# Editing a minibinder against bacterial Recombinase A

The target was bacterial Recombinase A.

Target sequence: MAAPAVPQRRPVRDTARTWSLSSLAGRLTEVSDSGAAPSLTAAAALILQAQQRGEPAAWIGFGNSIFFPPDFAEWGIDLDALPVIRVPDAPAASRAADQLLRSGAFGLVVLDLKSQAQMHLAVQSRLAALARKHHAALLCLTRKRRGTPSLGPLVALHGEGRISRTAFSRFDWEIRMVKDKRGAPGWSHTESCRGTDGLC

Starting binder sequence: MVKLAVFITEEGEVYGLKFRKKATEVALELAKNEDFSVSLGNVTIDPGVEFEIYEFETEEELEEFAEENGIDYSDSDDDDD

Co-folded model of the target and the binder:
Amino acid sequence: MAAPAVPQRRPVRDTARTWSLSSLAGRLTEVSDSGAAPSLTAAAALILQAQQRGEPAAWIGFGNSIFFPPDFAEWGIDLDALPVIRVPDAPAASRAADQLLRSGAFGLVVLDLKSQAQMHLAVQSRLAALARKHHAALLCLTRKRRGTPSLGPLVALHGEGRISRTAFSRFDWEIRMVKDKRGAPGWSHTESCRGTDGLC
Amino acid sequence: MVKLAVFITEEGEVYGLKFRKKATEVALELAKNEDFSVSLGNVTIDPGVEFEIYEFETEEELEEFAEENGIDYSDSDDDDD
Repeated sequence: MAAPAVPQRRPVRDTARTWSLSSLAGRLTEVSDSGAAPSLTAAAALILQAQQRGEPAAWIGFGNSIFFPPDFAEWGIDLDALPVIRVPDAPAASRAADQLLRSGAFGLVVLDLKSQAQMHLAVQSRLAALARKHHAALLCLTRKRRGTPSLGPLVALHGEGRISRTAFSRFDWEIRMVKDKRGAPGWSHTESCRGTDGLC
Repeated sequence: MVKLAVFITEEGEVYGLKFRKKATEVALELAKNEDFSVSLGNVTIDPGVEFEIYEFETEEELEEFAEENGIDYSDSDDDDD
């Protein structure tokens, strides 16, 4: 195939390949990491984006999880506008997500599954359908090793969290998309951090 | 329109939460149906706490209702302000 004259100077044609509420709306997305917490940073970025756009977001986690609202406030998130639902187990987490999505009131629902990253296919199907129906982003956070498959076939976008050193004392937190049903995988979302200040 | 969720503790104490958003109402309703704990900022609703939601056309009507019934309440005002 000969190189065509030029796709011209269009600076951006990858709007579907951005880490944004618009890109994730209507989809079931998974971000996995092995405990370094780039998934939490990626989720926080979307929550802040949703709030800045006037779209309600909610967080679902387990009752004994280490979720500290002040950390989110330091990132600019309005905690009085972020319902945090604490549940006893993964089936309850799915029921909470179902109720939030079914209401149509939320543009983003974050489901922090931790190591309990098991979801029956029928549940995945129902939650994905609800997300699509209401044009809501459903984001599942899971803890698993790199290369582990997504929660299942209904996950439309799966990102893996990674840490990259960019310079002495500087690190990037990267969410690399290893599955993307809407386009080609391999694109990334990156956050930069200074090592001496800790993580983002 | 403004709403007041009125909670009654096991000890019989009564308190309220003033709010306006549908998302807040949906989140509060989750606390009624399951073993869910629901938090909004500094407010946490434990499973089993009974509450009712009242609607008012104006904040003055809500304030009068709260005064007439001796209800102390906090305001969930972050998204409205």

All structures and binding changes here were computed, and none were measured in the lab.

## 1. D78T

The D78T variant was predicted to perform on par with the incumbent, at this point the starting design. The binder's D78, in a loop, had rested against the target's own D78, putting like charges close together. Threonine removed that repulsion but only grazed the target, so the relief and the lost packing may have cancelled. The edit was dropped.

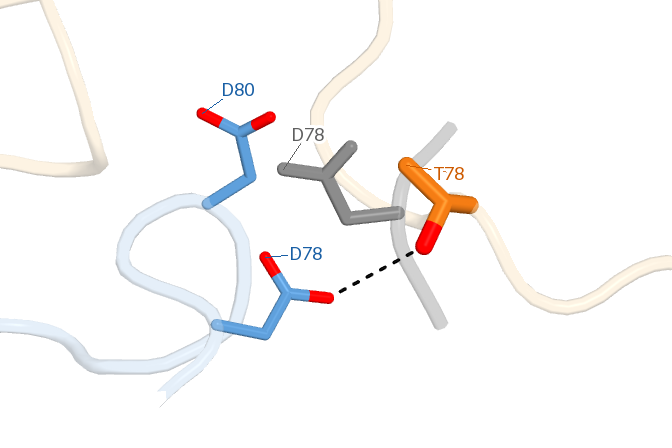
Binder edit D78T near target D78 and D80, with the old side chain gray, the new one orange and target residues blue. Dashes in these pictures mark polar contacts in a single prediction; the text goes by what most predictions agree on, which may be fewer bonds.

## 2. K22M

I'd call K22M neutral for predicted binding, and it wasn't kept. In the binder's first helix, K22 had hydrogen-bonded to the backbone of target S103 and packed against A105. Methionine kept the packing without the bond, which suggested that the bond contributed little. Binder D79 also ended up near the like charge of target D80.

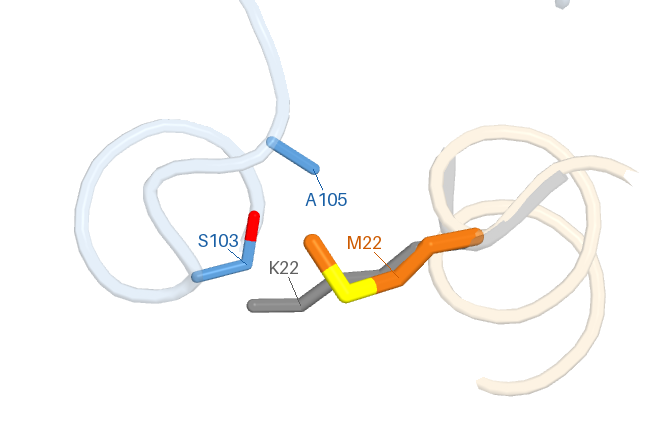
Binder edit K22M beside target S103 and A105.

## 3. S37D

S37D versus the incumbent on predicted binding: advantage to the incumbent. Position 37 sat in the binder strand that paired with a target strand, and both residues made a backbone hydrogen bond to target R86. Aspartate gained no salt bridge with that arginine, and it is a poor strand former, which may explain the loss.

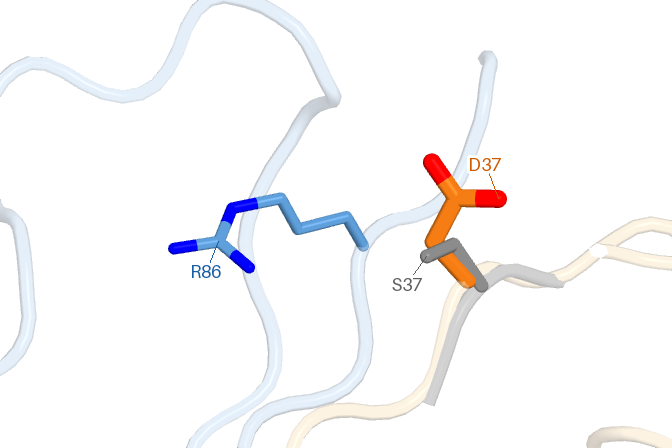
Binder edit S37D beside target R86.

## 4. L30F

With L30F, the interface was predicted to bind worse, so leucine stayed. From the binder's first helix, L30 reached into a largely hydrophobic patch of target I85, A96, Q99 and L100. Phenylalanine touched the same residues, so the contacts alone didn't explain the result. My guess is that a rigid, flat ring fitted that space less well.

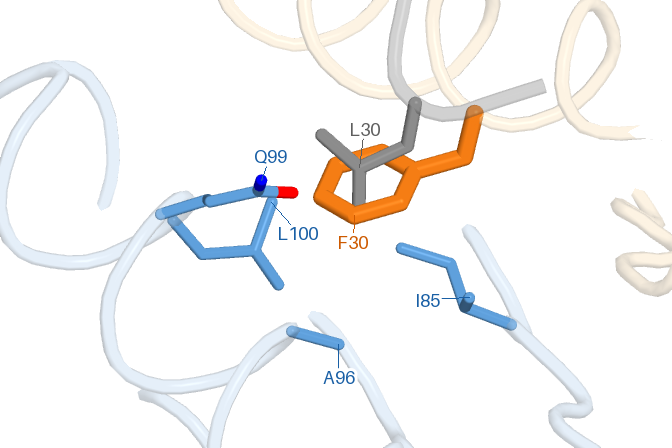
Binder edit L30F among target I85, A96, Q99 and L100.

## 5. A23N

Variant A23N came out with similar predicted affinity and was set aside. In the first helix, alanine and asparagine both lay against target P56 and F106. The site apparently had room for a somewhat larger, polar group, but the amide found no hydrogen-bonding partner on the target.

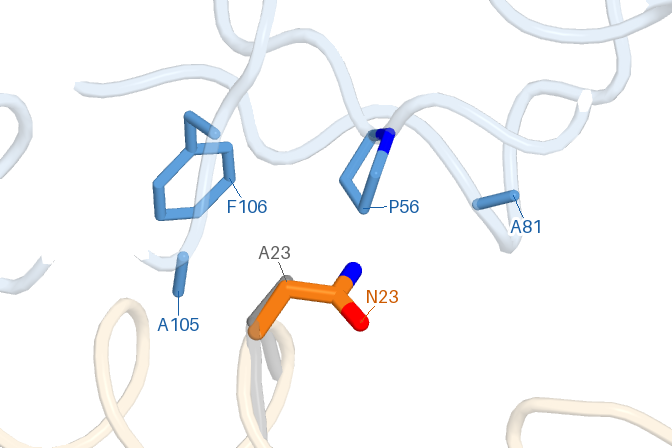
Binder edit A23N with target P56, A81, A105 and F106.

## 6. D79E

In the prediction, D79E performed about as well as the incumbent, which stayed. Binder D79, in the acidic tail, had been close to target D78, whereas glutamate made no lasting contact with the target. As with the first candidate, easing a repulsion here brought no evident benefit.

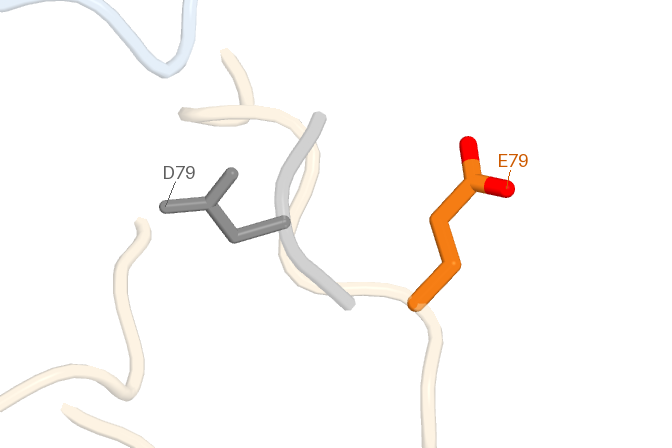
Binder edit D79E, with the old binder laid onto the new pose and no target residue close enough to draw.

## 7. A27L

I'd count A27L as a loss for predicted binding, and it was discarded. The small helix residue A27 had touched target P83, and leucine also reached I85 and F106. However, binder L30 lost target L100, and binder G41 switched its backbone bond from target L79 to D80. The added bulk probably nudged the binder out of its fit.

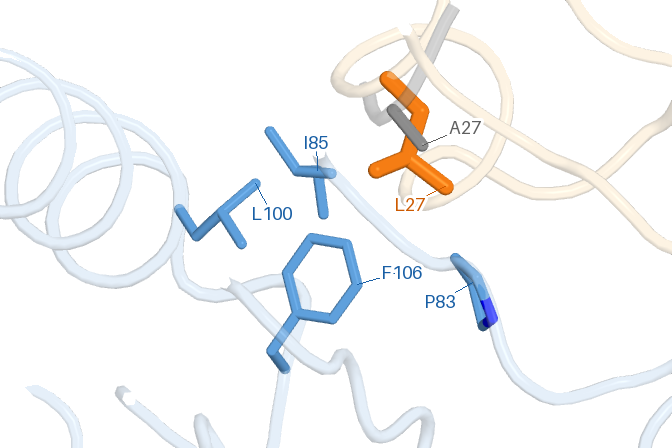
Binder edit A27L among target P83, I85, L100 and F106.

## 8. V26L

V26L against the incumbent gave a large predicted advantage to the incumbent. On the same helix face, V26 had packed against target S103 and F106, but leucine kept only S103. Binder K22 also came away from target A105, and binder L30 from A96. Compact valine seemed to let the helix seat in a way that longer leucine could not.

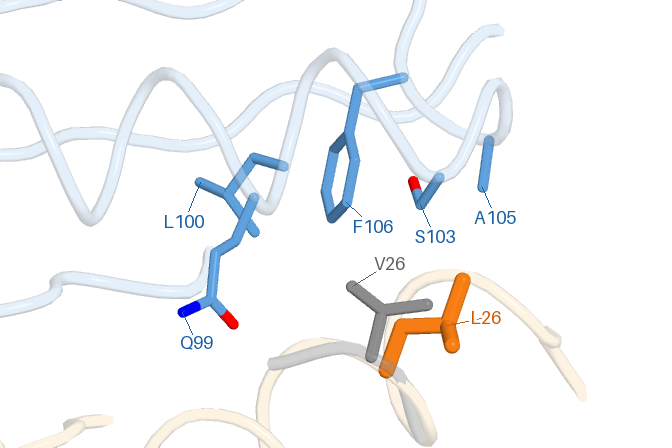
Binder edit V26L with target Q99, L100, S103, A105 and F106.

## 9. D35T and S39T

With D35T and S39T together, the interface was predicted to bind no differently, and neither was kept. In the binder loop, D35 had brushed target R86 and P88, while threonine brushed only P88. In the strand, T39 preserved the backbone bond from S39 to target V84, as might be expected of a good strand former.

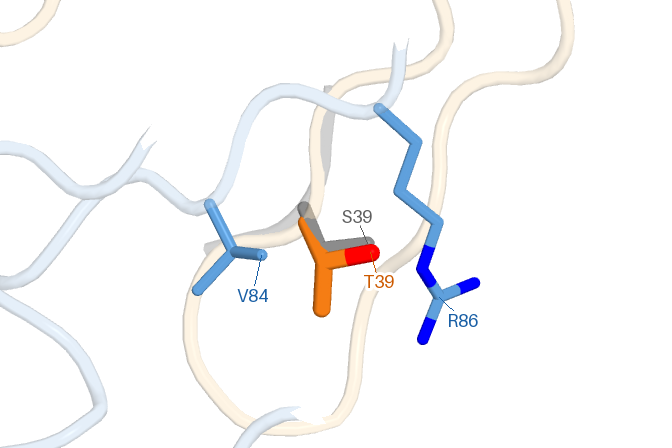
Binder edit S39T beside target V84 and R86.

## 10. F51I

For variant F51I, predicted affinity was similar and the incumbent stood. Neither side chain at this binder loop position had a stable target contact. Elsewhere, binder E34 gained a hydrogen bond to target Q99 and binder L30 lost A96. That same loss had accompanied both worse and unchanged candidates, so it was a poor guide on its own.

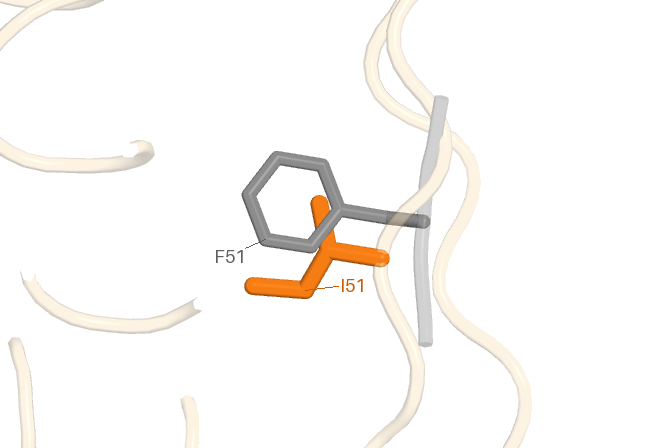
Binder edit F51I, with no target residue near enough to draw.

## 11. F36M

The F36M variant was predicted to outperform the incumbent and took its place. From the loop just before the pairing strand, binder F36 had packed against target I85, V87, A92 and A96. Methionine traded A92 for R95 and kept the rest. Its flexible, hydrophobic chain plausibly settled between the target's strand and helix better than a ring did.

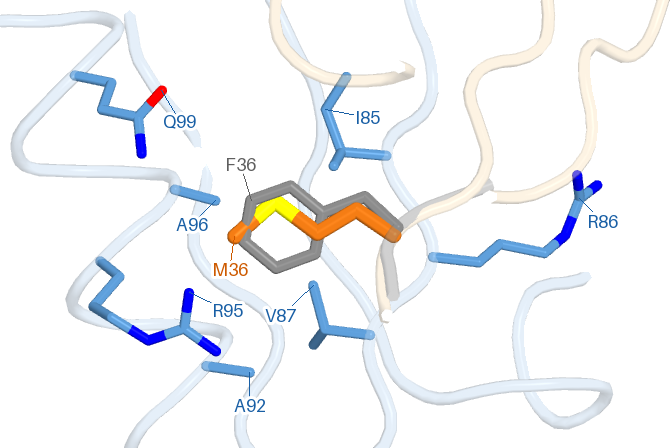
Binder edit F36M with target I85, R86, V87, A92, R95, A96 and Q99.

## 12. A23S

I'd call A23S, made on the F36M incumbent, a draw for predicted binding, so alanine stayed. Serine sat against target P56 and F106 just as alanine had. Like asparagine earlier, it added a polar group that was tolerated but made no bond to the target.

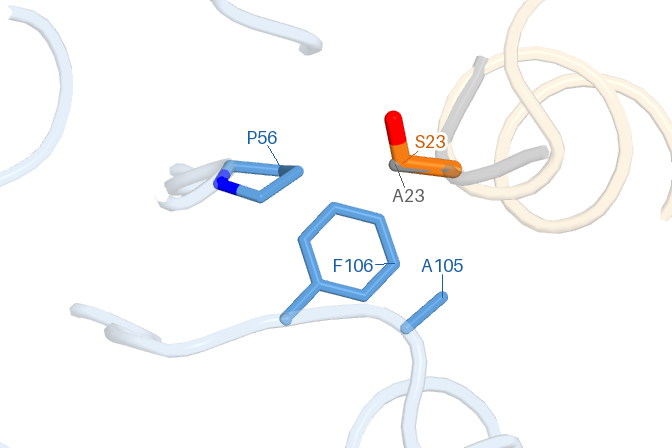
Binder edit A23S beside target P56, A105 and F106.

## 13. S37E

S37E versus the incumbent was a predicted tie, and serine was retained. Glutamate kept the backbone bond to target R86 and added a salt bridge to it. Being longer and more comfortable in strands, it may have avoided aspartate's problem. The bridge still bought nothing, perhaps because water competes well for such charge pairs.

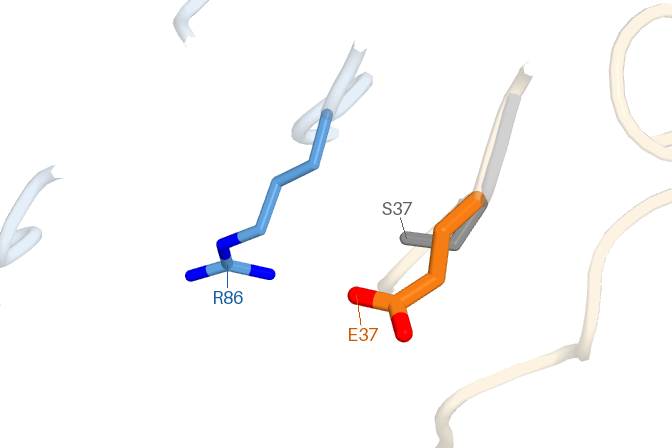
Binder edit S37E beside target R86.

## 14. D35N and G41A

With D35N and G41A, the interface was expected to bind worse, and both were dropped. In the F36M incumbent, binder D35 had formed a salt bridge with target R95 and packed against P88; neutral asparagine kept only the packing. Just past the binder strand, G41 had bonded to the backbone of target L79, whereas alanine bonded to and packed against D80. Either the lost bridge or the shifted pairing could have been responsible.

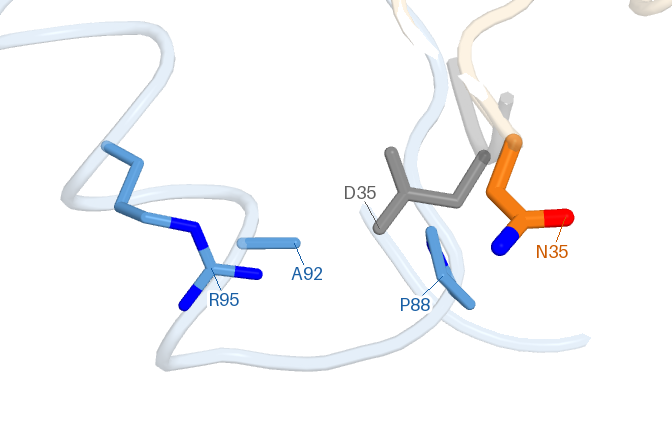
Binder edit D35N with target P88, A92 and R95.

## 15. L40F and D75N

The variant with L40F and D75N had higher predicted affinity and became the incumbent. In the pairing strand, F40 packed against target P83 as leucine had, and aromatic rings often sit well on proline. Binder position 75 only skimmed target D80 before and after, though asparagine removed a negative charge near that acid. Binder A23 also gained contact with target A105. The edits weren't tried separately, so neither could take the credit.

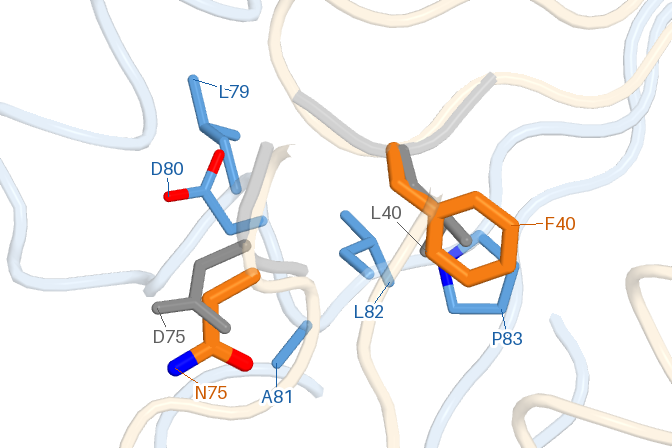
Binder edits L40F and D75N with target L79, D80, A81, L82 and P83.

## What this target wants from a binder

The best design overall carried F36M, L40F and D75N, and was predicted to bind better than the start, with a confidently modelled interface.

Final binder sequence: MVKLAVFITEEGEVYGLKFRKKATEVALELAKNEDMSVSFGNVTIDPGVEFEIYEFETEEELEEFAEENGIDYSNSDDDDD

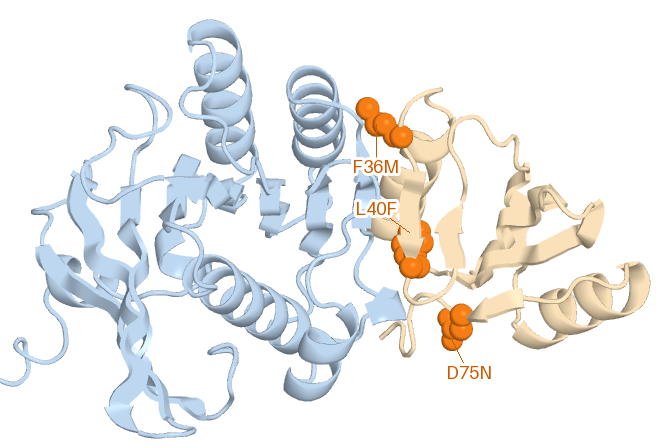
The final complex, with the target pale blue, the binder pale orange and side chains that differ from the start as orange spheres.

The predictions favored a closely fitted hydrophobic helix face: compact valine at binder position 26 against target L100, S103 and F106, alanine at 27 against P83, and leucine at 30 against I85, A96, Q99 and L100. At binder position 36, they preferred flexible methionine to phenylalanine against target I85, V87, R95 and A96.

Alongside that face, binder S37, S39 and G41 made backbone bonds to target R86, V84 and L79. The favored design also had F40 on target P83, paired with a neutral N75, and kept D35 bridged to target R95, though none of these three was tested alone. Binder positions 22, 23, 51, 78 and 79 tolerated the edits tried without a predicted gain.

The predictions argued against extra bulk at binder positions 27, 30 and especially 26, against aspartate at 37, and against combining D35N with G41A. On this surface, side-chain shape appeared to matter more than an added contact or charge pair.